Q: The target is a DUF4154 domain-containing protein from Chromatiaceae.

Target sequence: MFDAPTRGRIGRALWLALCLTCVALPGTAGESADLTRGLKVAYLYNFTRFVEWPRQAAEVPFVIAVIGDDPLAAALRQLEREGRRVGAAPIRIVQADAVAQIGDARILFVGTAAAARLPAILEAVADRPVLLVGDSPGFVGHGVAINFFLKPDILGEGERLRFAIDPRALQGRGLKVSSRLYDVAELVR

Starting binder: MEEEEKEEMYDFIEDHMAAINHPESISDPEERKFYIALYRALASGKFNPKSFRKFKKEYEKFKK

In silico complex, binder last:
């Protein structure tokens, strides 16, 4: 009396087609499922205007490293193609599989695919002048300085990208953060 | 030409990031609508030098 295989051999075939549809995740067939990726690129670049890193030699690139979000890394390369700079330093994007590959990164983005590795990443970059950024639930309060999240858009349909900042995650890293960034960010208790 | 204008675009985002992120806090309905449209252009990838010129012109309505 259920939709078991015995009731519907044709229903079993439709069940398989339905499972295929359900398993076919939104955006997996397409290039991008993250409709806010363009905003993340723009915001990551603009964070460089609110944060001051310890000085580097002029020829040293400003490295933005990404672990666990290959599509974001690919999108960020737009900044390289545009010749974007932080001060005199040209921006370079590093797509890393592990924290050992980030070099002298000034921003490290930790994507959801690497979220489980956050404690090991934090240990590896302890006391380094690295701005840690992510977009995984639970990163705030666990060592990530800036974390993107989605919030329902009260003025329209869908979701709006916001970000939280945790000033305690910045202590000991030698980074100075403008009060203007704190005014924009959302605080999570 | 477009490289310098793209730098100006990022400067504009920097100067207006609070309003872009929090349009609900803007009391003037026409100003709030401006920032909602700007956010949408950013999210959809339709914020480019041409659209930026239009946004700059529209912004002058709220300048004091």
């Amino acid at each position: 009396m259920f939709d078991a295989p015995t009731r519907g051999r044709i229903g079993r075939a439709l069940w398989l087609a339905l499972c295929l549809t359900c398993v076919a995740l939104p955006g997996t067939a397409g290039e991008s499922a993250d409709l806010t990726r363009g905003l993340k690129v723009a915001y990551l670049y603009n964070f460089t205007r609110f944060v001051e890193w310890p000085r580097q030699a002029a020829e040293v690139p400003f490295v933005i490293a990404v672990i666990g979000d290959d599509p974001l890394a690919a999108a960020l390369r737009q900044l390289e193609r545009e010749g974007r700079r932080v001060g005199a330093a040209p921006i370079r994007i590093v797509q890393a599989d592990a924290v050992a590959q980030i070099g002298d990164a000034r921003i490290l983005f930790v994507g959801t695919a690497a979220a489980a590795r956050l404690p090991a990443i934090l240990e590896a970059v302890a006391d380094r002048p690295v701005l840690l950024v992510g977009d995984s639930p639970g990163f705030v309060g666990h060592g990530v300085a800036i974390n993107f999240f989605l919030k329902p858009d009260i003025l329209g349909e869908g979701e709006r990208l916001r970000f939280a900042i945790d000033p305690r995650a910045l202590q000991g890293r030698g980074l100075k953060v403008s009060s203007r960034l704190y005014d924009v960010a959302e605080l999570v208790r | 030409m477009e490289e310098e204008e793209k730098e100006e675009m990022y400067d504009f985002i920097e100067d207006h990031m609070a309003a872009i992120n929090h349009p609900e806090s803007i009391s003037d309905p026409e100003e709030r609508k401006f920032y909602i449209a700007l956010y949408r252009a950013l999210a959809s990838g339709k914020f480019n030098p041409k659209s930026f010129r239009k946004f700059k012109k529209e912004y002058e309505k709220f300048k004091k």

A: All structures and binding outcomes here are computed, not measured.

Q: Is the first mutation, H22Y, expected to increase the binder's affinity for the target?

A: Yes, an increase is expected. In the binder's loop, His22 hydrogen-bonds to the target's Arg162 and Val184 backbone. Tyrosine gives up the first bond, keeps the second and rests against both residues, so its larger ring probably covers this patch better. H22Y becomes the current lead.

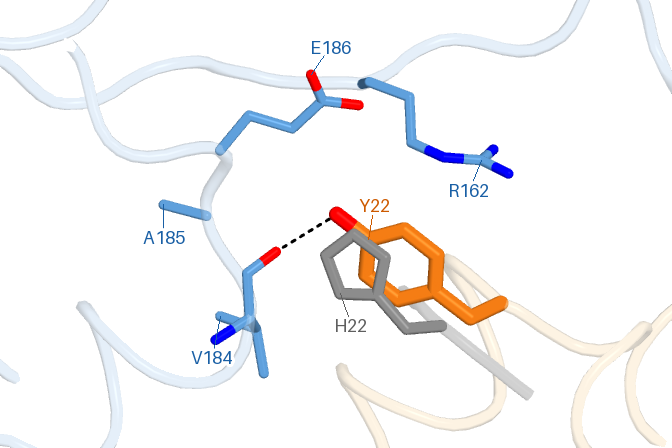
H22Y, with the old side chain in gray, the new one in orange, and target residues including Arg162 and Val184 in blue. Each close-up shows one of several predicted models, with close polar atoms joined by dashes; some don't hold up in repeat predictions, and the text doesn't count them.

Q: With A43H, does the binder become less sticky in the predictions?

A: Yes, far less sticky. Ala43, in the binder's second helix, sits against the target's Leu39. Histidine also reaches the target's Leu35, but a bulky, polar ring may fit poorly between these leucines. The binder's Tyr10 also loses a hydrogen bond to the target's Glu82. Alanine stays.

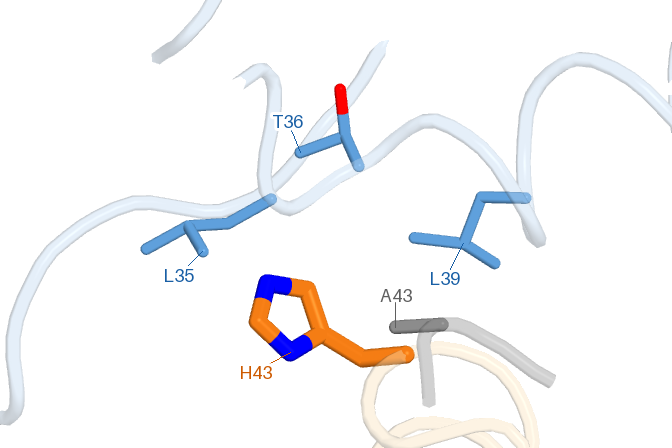
A43H beside the target's Leu35, Thr36 and Leu39.

Q: Is predicted binding better after E3Q/Y22K/R32Q, or not?

A: It's worse, so the current lead stands. The binder's position 3 only grazes the target either way, and position 32 still lies against the target's Leu155. Lys22, however, loses the tyrosine's contacts with the target's Val184 and brings a positive charge close to its Arg162. Repulsion is a plausible cause, though this trial cannot separate the mutations.

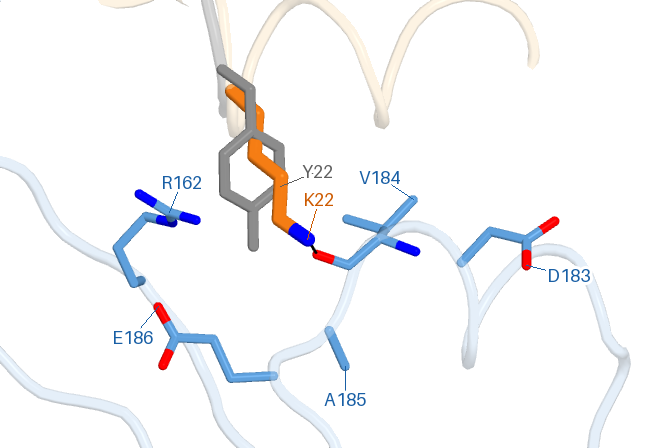
Y22K near the target's Arg162 and Val184.

Q: Does K6L undermine the current lead's predicted binding?

A: No, it builds on it and is carried forward. Leucine, in the binder's first helix, leans on the target's Glu82 as lysine does, and the binder's Tyr10 now settles against that glutamate too. A nonpolar neighbor may help seat the tyrosine ring.

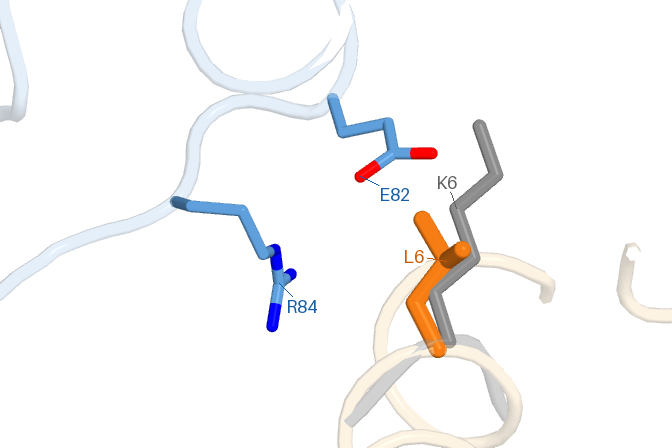
K6L with the target's Glu82 and Arg84.

Q: Is E14M/Y22Q/A43V predicted to strengthen or weaken binding?

A: To weaken it greatly, and the mutations are dropped. In the binder's first helix, Met14 trades glutamate's salt bridges with the target's Arg49 and Arg180 for packing that extends to Asn46 and Leu181. The binder's Gln22 lets go of the target's Val184, and its Val43 lacks alanine's backbone hydrogen bond with the target's Gly38. Any of these could contribute.

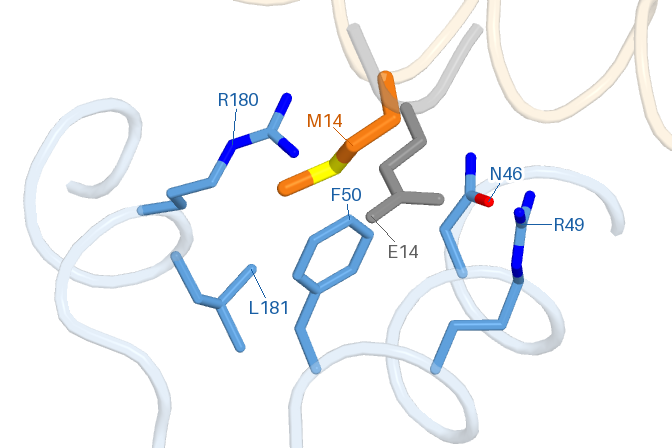
E14M among the target's Asn46, Arg49, Phe50, Arg180 and Leu181.

Q: Is modelled binding worse or better with D11G/Y22K/L42F?

A: Much worse, so none is kept. Gly11 removes a salt bridge from the binder's first helix to the target's Arg49. The binder's Lys22 bonds to the target's Val184 backbone but lacks tyrosine's packing. In the second helix, Phe42 reaches the target's Ala42 while losing a backbone hydrogen bond with its Leu39. The blame cannot be assigned to one change.

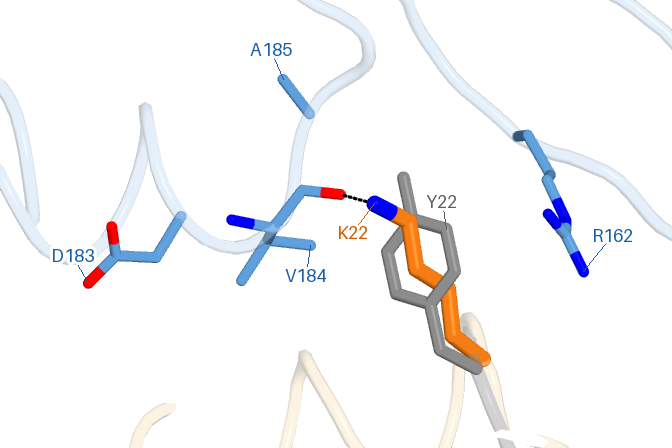
Y22K near the target's Arg162 and Val184, with the old binder laid onto the new pose.

Q: Is N21T/L42V/S44E expected to raise affinity?

A: Yes, a rise is expected, and this becomes the current lead. Thr21, ending the binder's first helix, preserves asparagine's hydrogen bonds with the target's Tyr43 and Arg162 and adds contact with Val184, which suits its methyl group. The binder's Val42 still meets the target's Leu39, while its Glu44 makes no lasting contact. Farther away, the binder's Tyr10 gains the target's Leu79. No mutation can be credited individually.

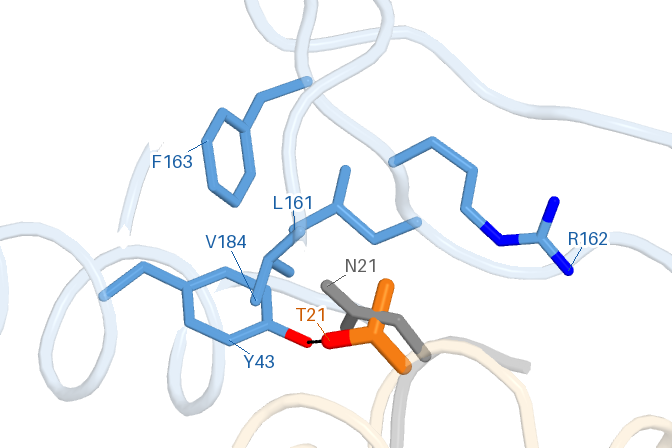
N21T with the target's Tyr43, Arg162 and Val184.

Q: With V42I, is the binder predicted to become less sticky?

A: No, about equally sticky. Both branched, nonpolar side chains rest on the target's Leu39, and the extra carbon finds no new partner. Valine stays.

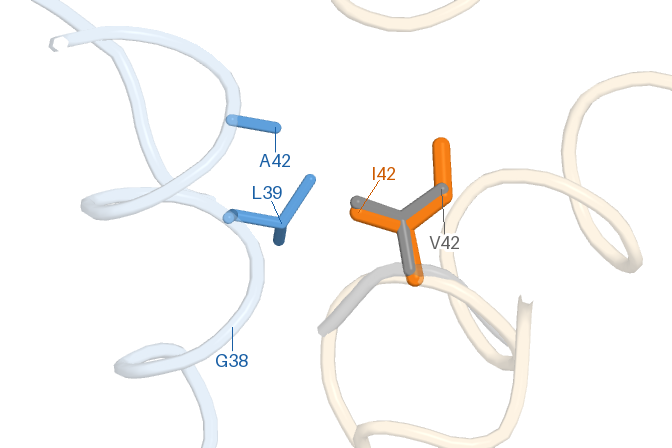
V42I beside the target's Gly38, Leu39 and Ala42.

Q: Is computed binding better after E14F/I20L/Y59L?

A: No, it's far worse, and the current lead is unchanged. The binder's Phe14 lies against the target's Asn46, Phe50 and Arg180, without glutamate's salt bridges. The binder's Leu20 keeps its backbone bond to the target's Arg160, and position 59, in the third helix, stays off the interface. As in the Met14 variant, the binder's Met17 loses the target's Asn46. Bulk at 14 may disturb how the helix sits, though neither trial isolates it.

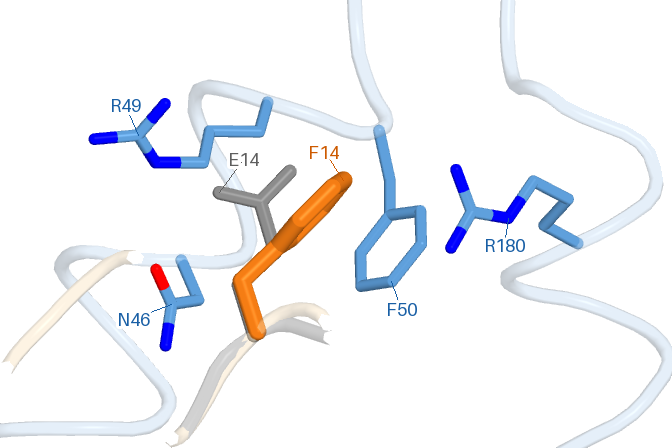
E14F among the target's Asn46, Arg49, Phe50 and Arg180, with the old binder laid onto the new pose.

Q: Does T21Q undermine the current lead in the predictions?

A: No, it keeps pace, though threonine is retained. Glutamine makes the same hydrogen bonds with the target's Tyr43 and Arg162, and packs against Tyr43 in place of Val184. Asparagine makes those bonds too, suggesting that several neutral polar side chains can serve here.

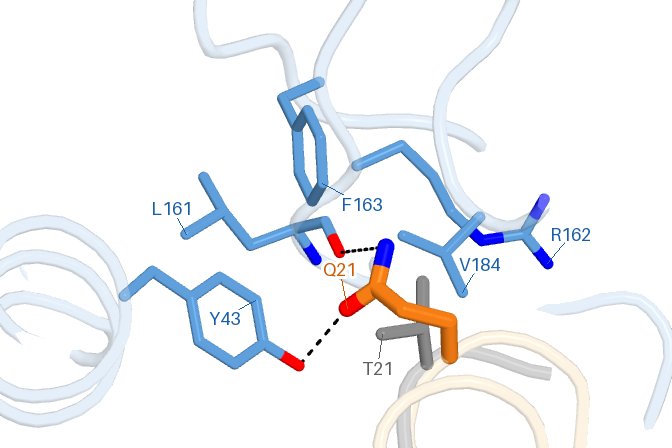
T21Q with the target's Tyr43, Arg162 and Val184.

Q: Is L6Y/E7R/Y39V predicted to strengthen or weaken binding?

A: To weaken it, so the set is discarded. The binder's Tyr6 still touches the target's Glu82, but its Arg7 replaces salt bridges to the target's Arg49 and Arg84 with a glancing approach between like charges. In the second helix, Val39 keeps the target's Leu39 but loses tyrosine's contact with Arg160 and its hydrogen bond to the Leu161 backbone. The binder also shifts on the target, possibly because two anchors loosen together.

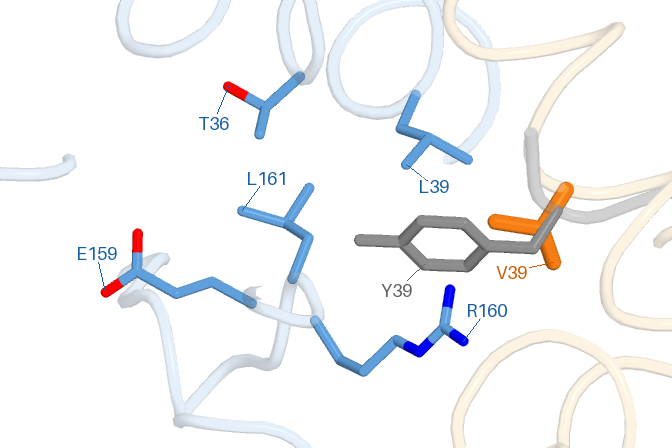
Y39V near the target's Leu39, Arg160 and Leu161.

Q: Is predicted binding worse or better with Y39F?

A: Far worse, and tyrosine stays. Phenylalanine still lies against the target's Leu39 and Arg160, but has no hydroxyl for the Leu161 backbone. The binder's Pro23 and Glu24 also lose their packing on the target's loop around Leu155, so that hydrogen bond may help position a wider area. The contacts don't explain why the Val39 combination suffers less.

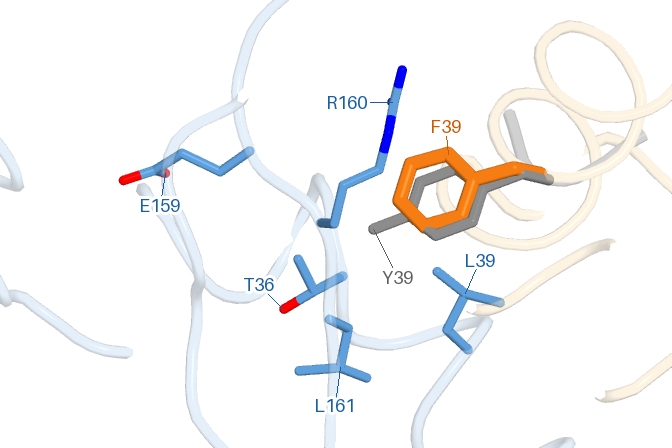
Y39F near the target's Leu39, Arg160 and Leu161.

Q: Is P23Q expected to increase affinity?

A: No, little change is expected, so proline remains. In the binder's loop, it nestles against the target's Leu155 and Arg160, whereas glutamine only brushes Arg160. The binder's Ile20 and Arg32 each lose a contact as well. Why this costs so little is unclear.

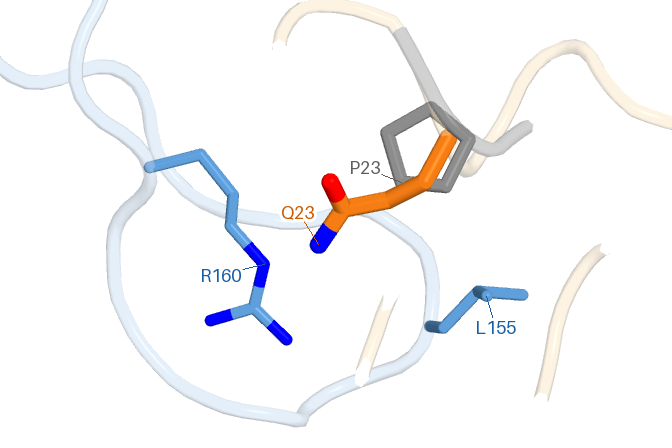
P23Q beside the target's Leu155 and Arg160.

Q: With E24F/Y39D/V42S, does the modelled binder become less sticky?

A: Yes, much less, and the current lead holds. No reliable arrangement of the complex emerges, so only the old contacts can be described. The binder's Glu24 pairs with the target's Arg162 and touches Ile154 and Leu155, while the binder's Tyr39 and Val42 cover the target's Leu39. Removing that salt bridge and the tyrosine's hydrogen bond, while putting polar groups beside a leucine, probably takes away too much support.

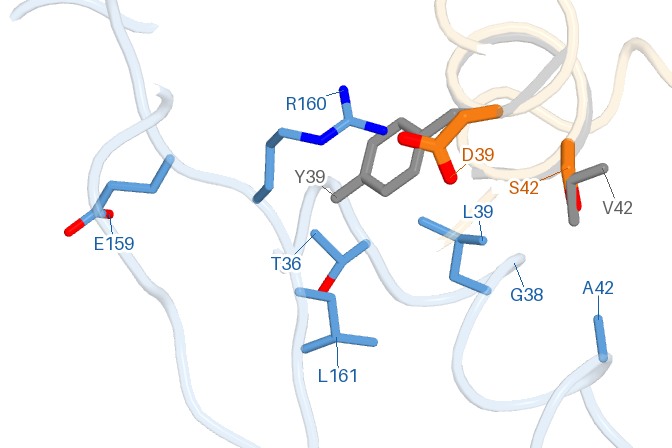
Y39D and V42S near the target's Leu39, Arg160 and Leu161, with the variant laid onto the earlier design's pose.

Q: Is predicted binding better after E14G, or not?

A: Better, yes, and it becomes the current lead. Glycine surrenders the salt bridges to the target's Arg49 and Arg180 and scarcely touches the target. Yet the binder's Glu3, Tyr10 and Asp11 gain hydrogen bonds involving backbone atoms with the target's Arg84, Asn46 and Arg49, respectively, although its Met17 and Thr21 each lose a contact. Removing the side chain may let the helix settle closer. That would fit the Met14 and Phe14 variants, where crowding is a likelier problem than lost charge.

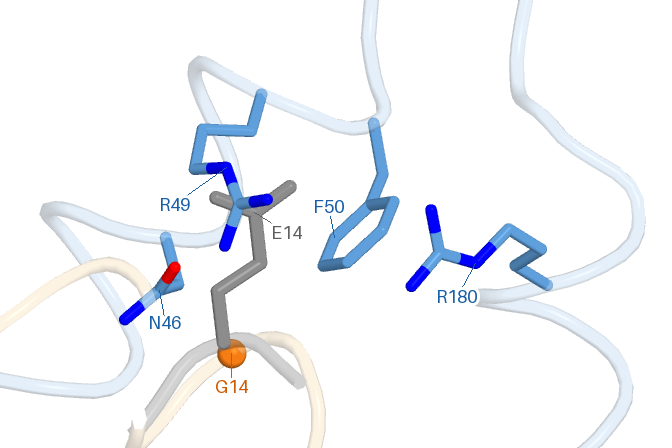
E14G among the target's Asn46, Arg49, Phe50 and Arg180.

Q: Which design comes out best overall?

A: The one carrying K6L/E14G/N21T/H22Y/L42V/S44E. It is predicted to bind far better than the starting design, and its interface is modelled with confidence.

Final binder: MEEEELEEMYDFIGDHMAAITYPESISDPEERKFYIALYRAVAEGKFNPKSFRKFKKEYEKFKK

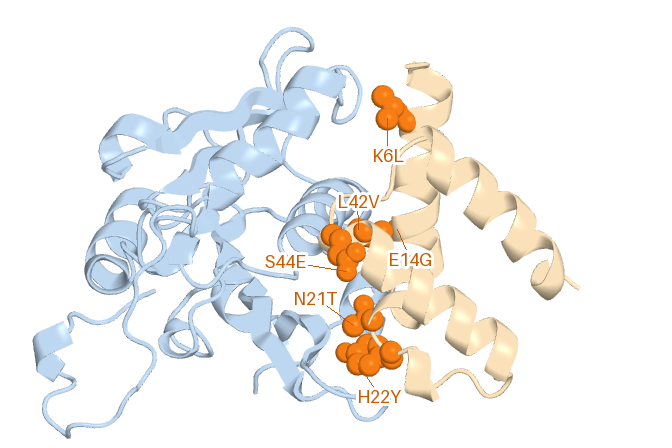
The final complex, with the target in pale blue, the binder in pale orange and side chains that differ from the start as orange spheres.

Q: What does this target want from a binder?

A: Along the binder's first helix, the predictions favor leucine at 6, beside Tyr10, and glycine at 14. Acidic residues at 7, 11 and 15 face the target's Arg84, Arg49 and Arg180. The binder's Tyr10 and Met17 pack broadly, the former around the target's Tyr45 and Leu79 and the latter around Tyr43 and Phe163, though neither is varied.

Around the binder's loop, they favor a neutral hydrogen-bonding side chain at 21 and tyrosine at 22, against the target's Arg162 and Val184. The binder's Glu24 supplies a salt bridge, and position 23 tolerates proline or glutamine. In the second helix, they favor tyrosine with its hydroxyl at 39, valine or isoleucine at 42 and alanine at 43, all gathered on the target's Leu39.

The clearest changes to avoid are phenylalanine at 39 and histidine at 43. On evidence from combined mutations only, the predictions also disfavor bulky nonpolar residues at 14, positive charges at 7 or 22, and removing the acid at 11.